# Reading an antibody interface with a Coriobacteriia protein

The target is a large polyvalent protein-associated domain-containing protein from Coriobacteriia, possibly just one domain of it.

Target sequence: MRHFFMEIDGMTVTYGDIVKGRLCDTVPYYVERDDGEGDFDFAQGSLPTCTPAKSKGFAESELWDIESFMRDNMHNIYDQIRGEGAWA

The binder is an antibody Fv, made of the variable domains of a heavy chain (HC) and a light chain (LC).

Starting design: VH: EVQLVQSGAEVKKPGESLKISCKGSGYTFTSYLIGWVRQMPGKGLEWMGYIVPKTSSTRYSEKFKVQVTISADKSISTAYLQWSSLKASDTAMYYCARQGGGYYSIGYLAVWGQGTLVTVSS VL: DIVMTQTPLSLSVTPGQPASISCRSSQSLVFAGEDSDLHWYLQKPGQSPQLLIYEVSNRASGVPDRFSGSGSGTDFTLKISRVEAEDVGVYYCMQSFQLRYTFGQGTKVEIK

In silico complex, binder last:
Amino acid sequence: MRHFFMEIDGMTVTYGDIVKGRLCDTVPYYVERDDGEGDFDFAQGSLPTCTPAKSKGFAESELWDIESFMRDNMHNIYDQIRGEGAWA
Amino acid sequence: EVQLVQSGAEVKKPGESLKISCKGSGYTFTSYLIGWVRQMPGKGLEWMGYIVPKTSSTRYSEKFKVQVTISADKSISTAYLQWSSLKASDTAMYYCARQGGGYYSIGYLAVWGQGTLVTVSS
Amino acid sequence: DIVMTQTPLSLSVTPGQPASISCRSSQSLVFAGEDSDLHWYLQKPGQSPQLLIYEVSNRASGVPDRFSGSGSGTDFTLKISRVEAEDVGVYYCMQSFQLRYTFGQGTKVEIK
């Protein structure tokens, strides 16, 4: 199940269910943006690593911005998963 | 218990504006996305787009991106679908639907409105 | 956009007999090793669509166990083990793998 997190700068940020691991739990994330040509750009990766693992259409600087955004918002996403999130 | 109640049928002429509504009840309106689906006479279902009621963020399918506006008034738990200038080709049944699952889940359309028939003719 | 293709587009079924509807996507719906972004709806004559099967194989509340869904990747199936008169209508698959959801063309099920 994927969940909506935020719309920012034309990008829609979503995240998946927590994935239990032996060493740590991870949360997949997916960023999607309309490319203006009838298709879309995307980036996907996992928390807590945050670095996009796969992408199409985003410039290198935009991928750095996505990583930074995910790092800054990782705690908020975990809170939303736990049912504690009430931020705007 | 969970319900989406849509505004009544509309008969319009080309060039007129129109705003149809979808009122949600029995749940926390701002916790779920509301989508719109078109069904042209005798045709299948077409996804139009959604709104996030809490933030008013919207996303449209490419076909509808410039043809309609999706909005919401969270103070009255109501989503809207709006045309600035109707065309005869806008004649269709329009459904609103709430997404299922938990808080802000994306995926399946669990609760559907009864539909609003819009007829546009000269 | 992801194209969803249903086959057949029409079925005429003797009551009590099984029915099977195929839905194929133009690209894989696997996300993070799972297929969960394929859903089925039924629109009975004169009614709104209703959720039938969500996330490939889960029956919605109140849906009889004669309905089952299966599949993975690009290939998904809805089965009705014994068709009843109340099962007539148009069945749609829908993908939610991308935020621009798309429906199949629909499969009309009628009783002979």
């Amino acid at each position: 199940m994927r969940h909506f997190f935020m719309e920012i700068d034309g990008m829609t940020v979503t995240y998946g269910d927590i994935v239990k691991g032996r060493l740590c739990d991870t949360v997949p994330y997916y960023v999607e943006r309309d490319d203006g040509e009838g298709d879309f750009d995307f980036a996907q990766g996992s928390l807590p690593t945050c670095t996009p693992a796969k992408s199409k259409g985003f410039a290198e600087s935009e991928l750095w911005d996505i990583e930074s955004f995910m790092r800054d918002n990782m705690h908020n996403i975990y809170d939303q998963i736990r049912g504690e999130g009430a931020w705007a | 218990e969970v319900q989406l109640v849509q505004s009544g049928a509309e008969v319009k002429k080309p060039g007129e504006s129109l705003k149809i509504s979808c009122k949600g009840s029995g749940y926390t309106f701002t916790s779920y996305l509301i989508g719109w689906v078109r069904q042209m006479p005798g045709k299948g279902l077409e996804w139009m787009g959604y709104i996030v009621p809490k933030t008013s963020s919207t996303r449209y399918s490419e076909k509808f991106k410039v043809q309609v506006t999706i909005s919401a008034d969270k103070s009255i738990s109501t989503a809207y679908l709006q045309w600035s200038s109707l065309k005869a080709s806008d004649t269709a049944m329009y459904y609103c639907a709430r997404q299922g699952g938990g808080y802000y889940s994306i995926g399946y359309l669990a609760v559907w409105g009864q539909g609003t028939l819009v007829t546009v003719s000269s | 956009d992801i194209v969803m293709t249903q086959t057949p587009l029409s079925l005429s079924v003797t009551p009590g007999q099984p029915a099977s509807i195929s839905c194929r996507s133009s690209q894989s719906l696997v996300f993070a090793g799972e297929d969960s972004d394929l859903h089925w709806y039924l629109q009975k004559p004169g009614q709104s669509p209703q959720l039938l099967i969500y996330e490939v194989s889960n029956r919605a509340s109140g849906v009889p166990d004669r309905f089952s869904g299966s599949g993975s990747g690009t290939d998904f199936t809805l089965k009705i083990s014994r068709v009843e008169a109340e099962d007539v209508g148009v069945y749609y698959c829908m993908q939610s793998f991308q935020l621009r959801y798309t429906f199949g063309q629909g499969t009309k099920v009628e009783i002979k």

Numbering runs sequentially along each chain shown and follows no antibody convention. Binder residues carry the label HC or LC. Nothing here is measured: the structures and the effects on binding both come from computational prediction.

The site centers on the target's first residues, Met1 to Phe4, and on nearby strands. In the third heavy-chain binding loop, CDR-H3, HC Tyr104 and HC Ile106 form backbone hydrogen bonds with target Phe4 and Arg2, respectively. LC Phe31 lies against target Arg2, Pro28 and Tyr30, while basic residues from both chains pair with target Glu32 and Asp34. Each mutant is built on the running best and compared with it, beginning with the starting design.

## The heavy chain around target Phe4 and Met1

The first mutant changes HC tyrosine 50 to phenylalanine in CDR-H2, where the tyrosine only grazes target Phe4 and Thr12. With this replacement, predicted affinity stays about where it was, and the tyrosine is kept.

The new ring rests against target Phe4, while HC Arg59 stops packing against target Glu32. A small gain and a small loss may be cancelling.

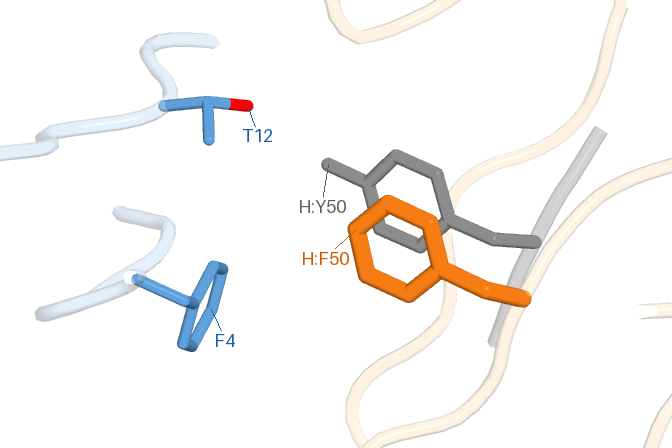
HC tyrosine 50 to phenylalanine, with the old side chain in gray, the new one in orange, and target Phe4 and Thr12 in blue. These views use one predicted model apiece and draw its polar contacts as dashes; the description keeps to bonds found in a majority of the models.

Next comes HC glycine 101 to proline, at a CDR-H3 position that brushes target Met1. If the binder is given this proline, it is expected to bind much as before, so the running best is unchanged.

Proline makes fuller contact with target Met1. It also restricts the backbone far more than glycine does, which may offset any benefit from the added contact.

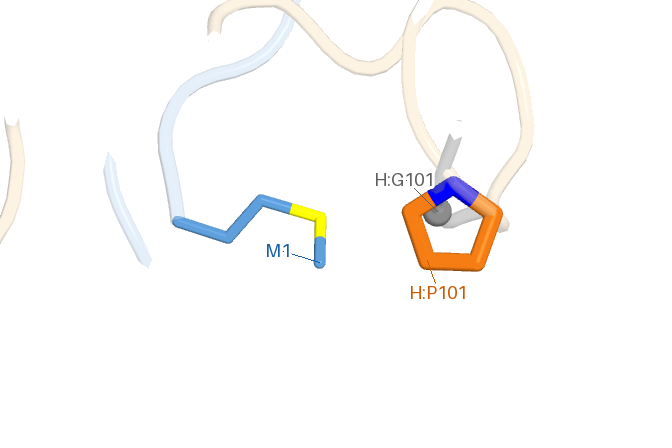
HC glycine 101 to proline, beside target Met1.

## The target's strands and N-terminal segment

In CDR-L3, the replacement is LC leucine 99 to lysine. The leucine lies across target Thr12, Thr14 and Glu32. Introduced into the running best, lysine produces a large predicted loss in binding and is dropped.

The mutant cannot be placed reliably on the target, so there are no new contacts to read. A lysine near a glutamate can look attractive, but this position probably needs compact nonpolar packing, and partly burying a charge is costly.

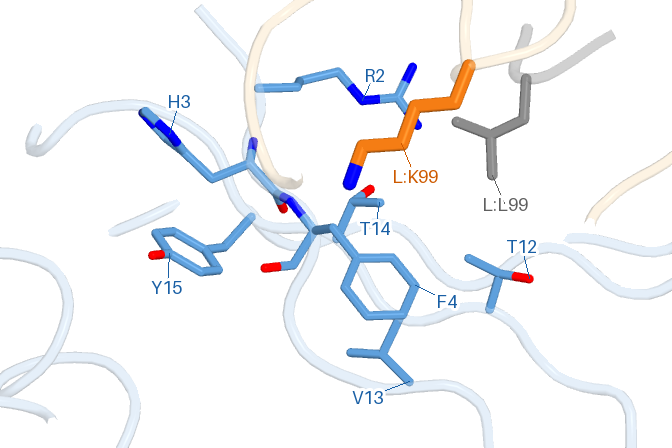
LC leucine 99 to lysine, laid onto the earlier design's pose, with nearby target residues including Phe4, Thr12 and Thr14.

Back in CDR-H3, a mutant takes HC serine 105 to methionine. The serine touches target Met1. The computed verdict is a gain in binding, and this mutant becomes the running best.

Methionine keeps the contact with target Met1 and also reaches target His3. Elsewhere, LC Asp37 gains a salt bridge to target Arg2, and LC Glu55 settles against target Met1. The longer, flexible side chain plausibly fills space beside the target's N-terminus and helps seat that segment against the light chain.

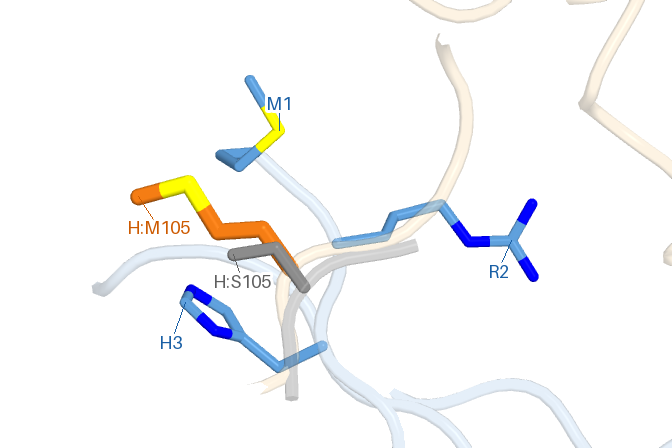
HC serine 105 to methionine, with target Met1, Arg2 and His3.

The next replacement is HC arginine 59 to tryptophan, in CDR-H2. In the running best, the arginine hydrogen-bonds to target Thr12, lies against target Glu32, and forms salt bridges with target Glu32 and Asp34. In the event of this replacement, affinity is predicted to fall sharply, so arginine stays.

No dependable arrangement of the complex emerges. The likely reason is that this acidic patch suits a flexible, positively charged partner, whereas tryptophan is neutral, broad and rigid.

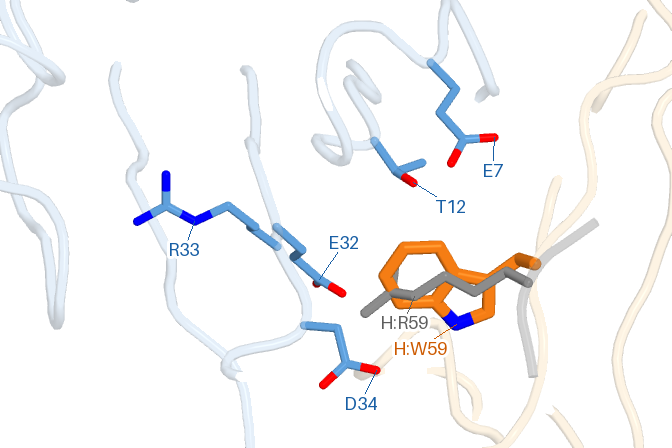
HC arginine 59 to tryptophan, with target Glu7, Thr12, Glu32, Arg33 and Asp34.

In CDR-H1, HC leucine 33 to phenylalanine alters a side chain that rests on target Phe4. If the binder is given this ring, it is expected to bind far worse, and the leucine is retained.

The modelled complex is too uncertain to interpret. Aromatic rings can pack well together, but HC Tyr104 and HC Ile106 also gather around target Phe4, and the remaining space may fit only something shaped like leucine.

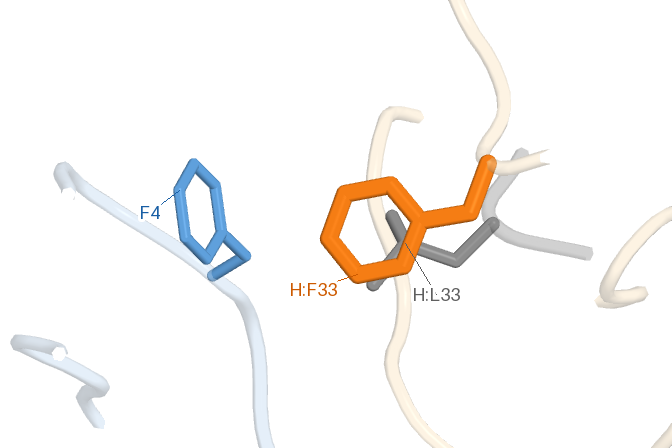
HC leucine 33 to phenylalanine, beside target Phe4.

Returning to CDR-L3, a mutant changes LC leucine 99 to histidine. Here the leucine contacts target Thr12 and Glu32, with a backbone hydrogen bond to the latter. Placed in the running best, histidine produces a large loss in modelled binding and is set aside.

Again the prediction settles on no trustworthy pose. Lysine and histidine differ greatly in shape but are both more polar than leucine, which strengthens the inference that this spot needs a nonpolar side chain.

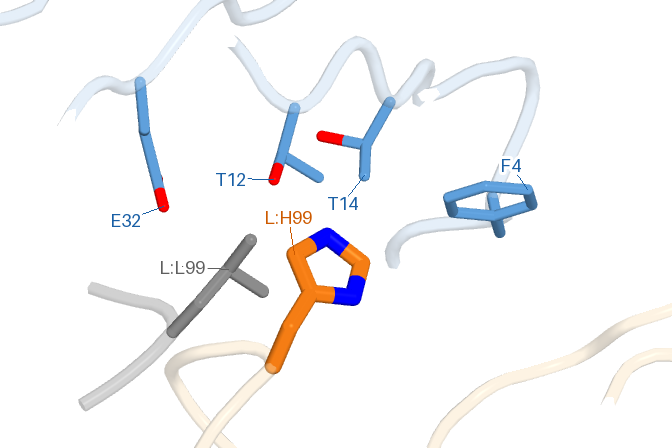
LC leucine 99 to histidine, with target Phe4, Thr12, Thr14 and Glu32.

Now consider HC methionine 105 to leucine, where the methionine spans target Met1 and His3. The predicted verdict is a large loss, so methionine carries forward.

Leucine touches the same target residues. HC Leu33, however, loses its contact with target Phe4, and LC Asp1 gains a backbone hydrogen bond to target Gly38. The local contacts do not explain so large an effect. Perhaps branched leucine shifts the binder's seating where unbranched methionine can bend to fit.

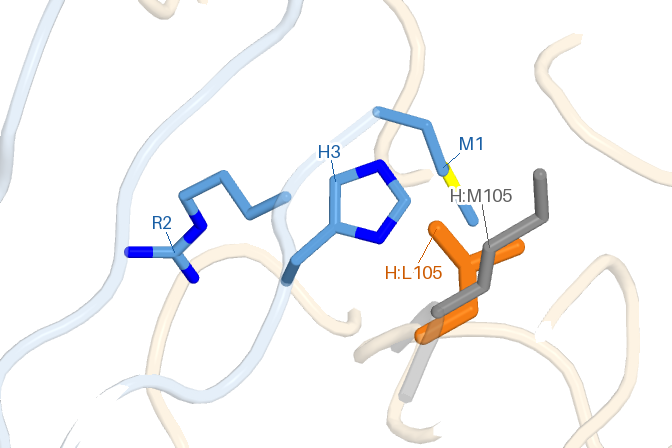
HC methionine 105 to leucine, with target Met1, Arg2 and His3.

## The CDR-L1 side of the interface

The replacement of LC valine 30 to leucine concerns a residue with no lasting contact with the target. With this change, predicted affinity decreases, and valine is kept.

Leucine makes no lasting contact either, but the salt bridge between LC Asp37 and target Arg2 disappears. The effect is probably indirect: a larger side chain may reshape the loop that positions the aspartate.

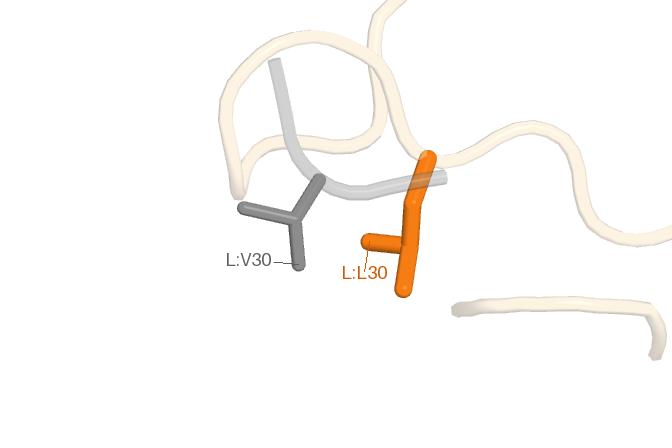
LC valine 30 to leucine, with no target residue near enough to be drawn.

Next door, a mutant takes LC phenylalanine 31 to tyrosine. The phenylalanine sits against target Arg2, Pro28 and Tyr30. If the binder is given the extra hydroxyl, it is predicted to bind worse, so the running best stands.

Tyrosine still meets target Pro28 and Tyr30 but no longer target Arg2. The salt bridge from LC Asp37 to that arginine goes too, as does the packing of HC Arg59 against target Glu32. Accommodating the hydroxyl may move the ring enough to unsettle target Arg2.

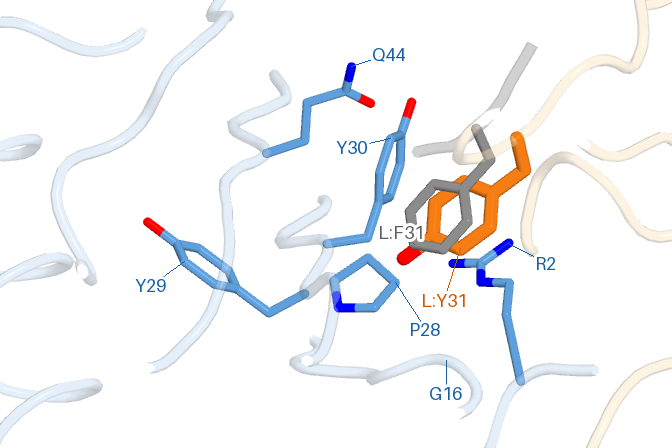
LC phenylalanine 31 to tyrosine, with target residues including Arg2, Pro28, Tyr30 and Gln44.

## The loops flanking target Met1 to Phe4

In CDR-H3, HC tyrosine 108 to phenylalanine removes a hydroxyl from a residue that only skims target Met1. Introduced into the running best, it produces a predicted gain in binding. It joins HC Met105 in the new running best.

The phenylalanine has no persistent contact with the target, so the contacts do not account for the gain. An effect on the loop's own packing is one possibility.

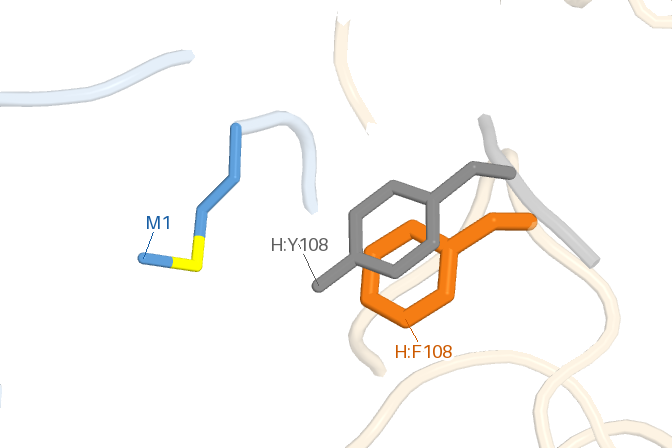
HC tyrosine 108 to phenylalanine, with target Met1.

The following mutant changes HC leucine 33 to isoleucine, again at the contact with target Phe4. In this event, affinity is expected to decrease, and leucine stays.

Isoleucine still touches target Phe4, but HC Tyr50 loses a hydrogen bond to target Glu7. The two side chains are isomers, so shape is the likely issue: isoleucine branches closer to the backbone and may nudge its neighbors.

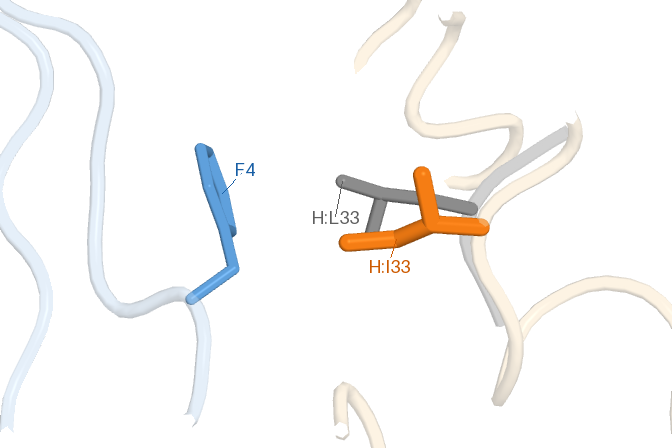
HC leucine 33 to isoleucine, beside target Phe4.

HC leucine 33 to phenylalanine is then tried with HC Phe108 in place, the leucine still resting on target Phe4. If this version of the binder is given the ring, it is predicted to bind far worse, and the replacement is discarded.

This time there is a pose to inspect. The ring contacts target Phe4, but HC Arg59 gives up its packing against target Glu32 and gains a salt bridge to target Glu7, while LC Asp37 loses its bridge to target Arg2. As with isoleucine, keeping the local contact seems to come at the price of disturbing others.

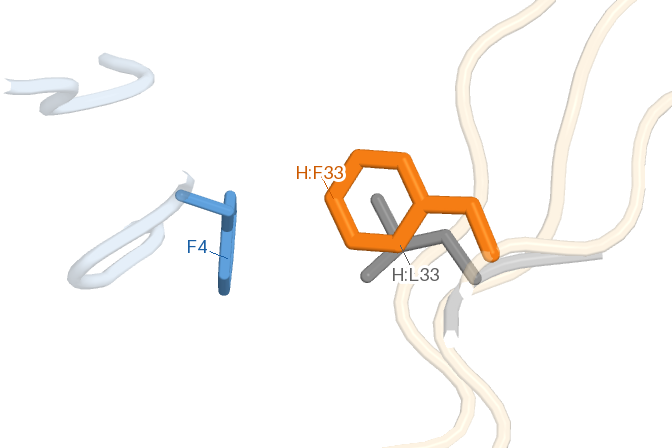
HC leucine 33 to phenylalanine, shown with target Phe4.

Next is HC tyrosine 104 to valine. This CDR-H3 tyrosine both packs against target Phe4 and pairs with it backbone to backbone. The running best loses predicted binding when valine is introduced, so tyrosine remains.

Valine preserves both interactions, and HC Tyr103 gains a backbone hydrogen bond to target His3. Farther away, HC Tyr50 parts from target Glu7, HC Glu62 from target Gly38, and LC Phe31 from target Tyr29. The smaller side chain probably covers target Phe4 less fully and lets the binder shift.

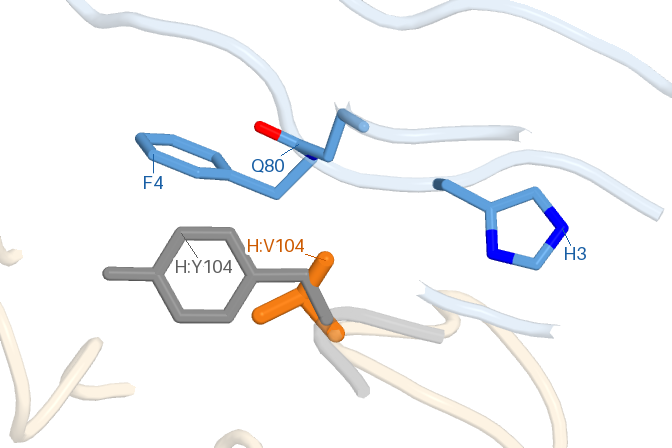
HC tyrosine 104 to valine, with target His3, Phe4 and Gln80.

In CDR-L3, a mutant changes LC phenylalanine 97 to methionine. The phenylalanine engages target Arg2 through a backbone hydrogen bond. The computed verdict is a gain, and the replacement enters the running best.

The backbone bond persists, and LC Arg100 now lies against target Asp39 and Phe40. HC Tyr50 loses its hydrogen bond to target Glu7, and LC Phe31 its contact with target Tyr29, so neither appears essential, and their loss alone is unlikely to explain earlier setbacks. Flexible methionine may let CDR-L3 settle closer to the target.

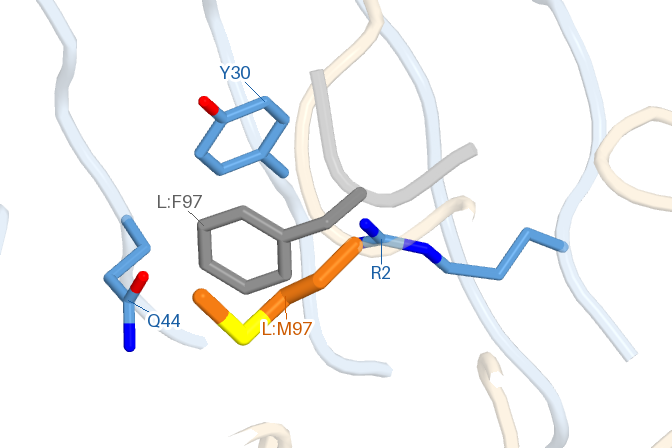
LC phenylalanine 97 to methionine, with target Arg2, Tyr30 and Gln44.

## The interface as a whole

The overall best design combines HC serine 105 to methionine, HC tyrosine 108 to phenylalanine and LC phenylalanine 97 to methionine. It is predicted to bind far better than the starting design, and its interface is modelled with confidence.

Final design: VH: EVQLVQSGAEVKKPGESLKISCKGSGYTFTSYLIGWVRQMPGKGLEWMGYIVPKTSSTRYSEKFKVQVTISADKSISTAYLQWSSLKASDTAMYYCARQGGGYYMIGFLAVWGQGTLVTVSS VL: DIVMTQTPLSLSVTPGQPASISCRSSQSLVFAGEDSDLHWYLQKPGQSPQLLIYEVSNRASGVPDRFSGSGSGTDFTLKISRVEAEDVGVYYCMQSMQLRYTFGQGTKVEIK

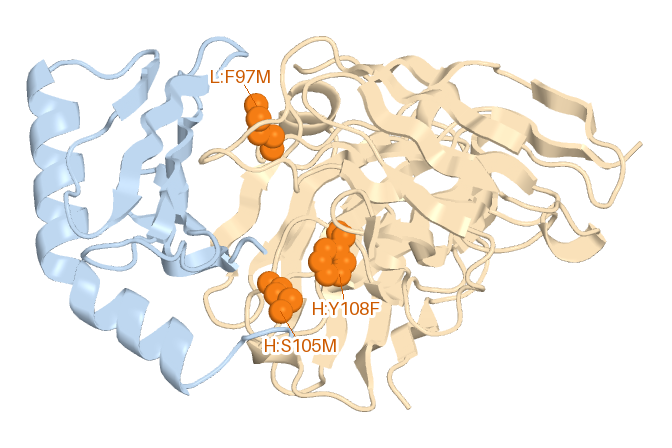
The final complex, with the target in pale blue, the binder in pale orange, and side chains that differ from the start as orange spheres.

The predictions favor a binder that holds the target's N-terminal segment through the backbones of HC Tyr104 and HC Ile106 and surrounds it with well-fitted side chains. That means leucine at HC 33 and a large ring at HC 104 for target Phe4, and flexible methionine at HC 105 for target Met1 and His3. Target Arg2 is best served by phenylalanine at LC 31 and a salt bridge from LC Asp37.

On the neighboring strands, the predictions favor nonpolar leucine at LC 99 and positive charge facing target Glu32 and Asp34, supplied by HC Arg59, HC Lys65 and LC Arg100. Side chains without steady target contacts also count, with phenylalanine preferred at HC 108, methionine at LC 97 and valine at LC 30.

They disfavor polar side chains at LC 99, a bulky neutral ring at HC 59, a hydroxyl at LC 31, a small branched residue at HC 104, and altered branching or added bulk at HC 33 or in place of HC Met105, even when the replacement touches the same target residues.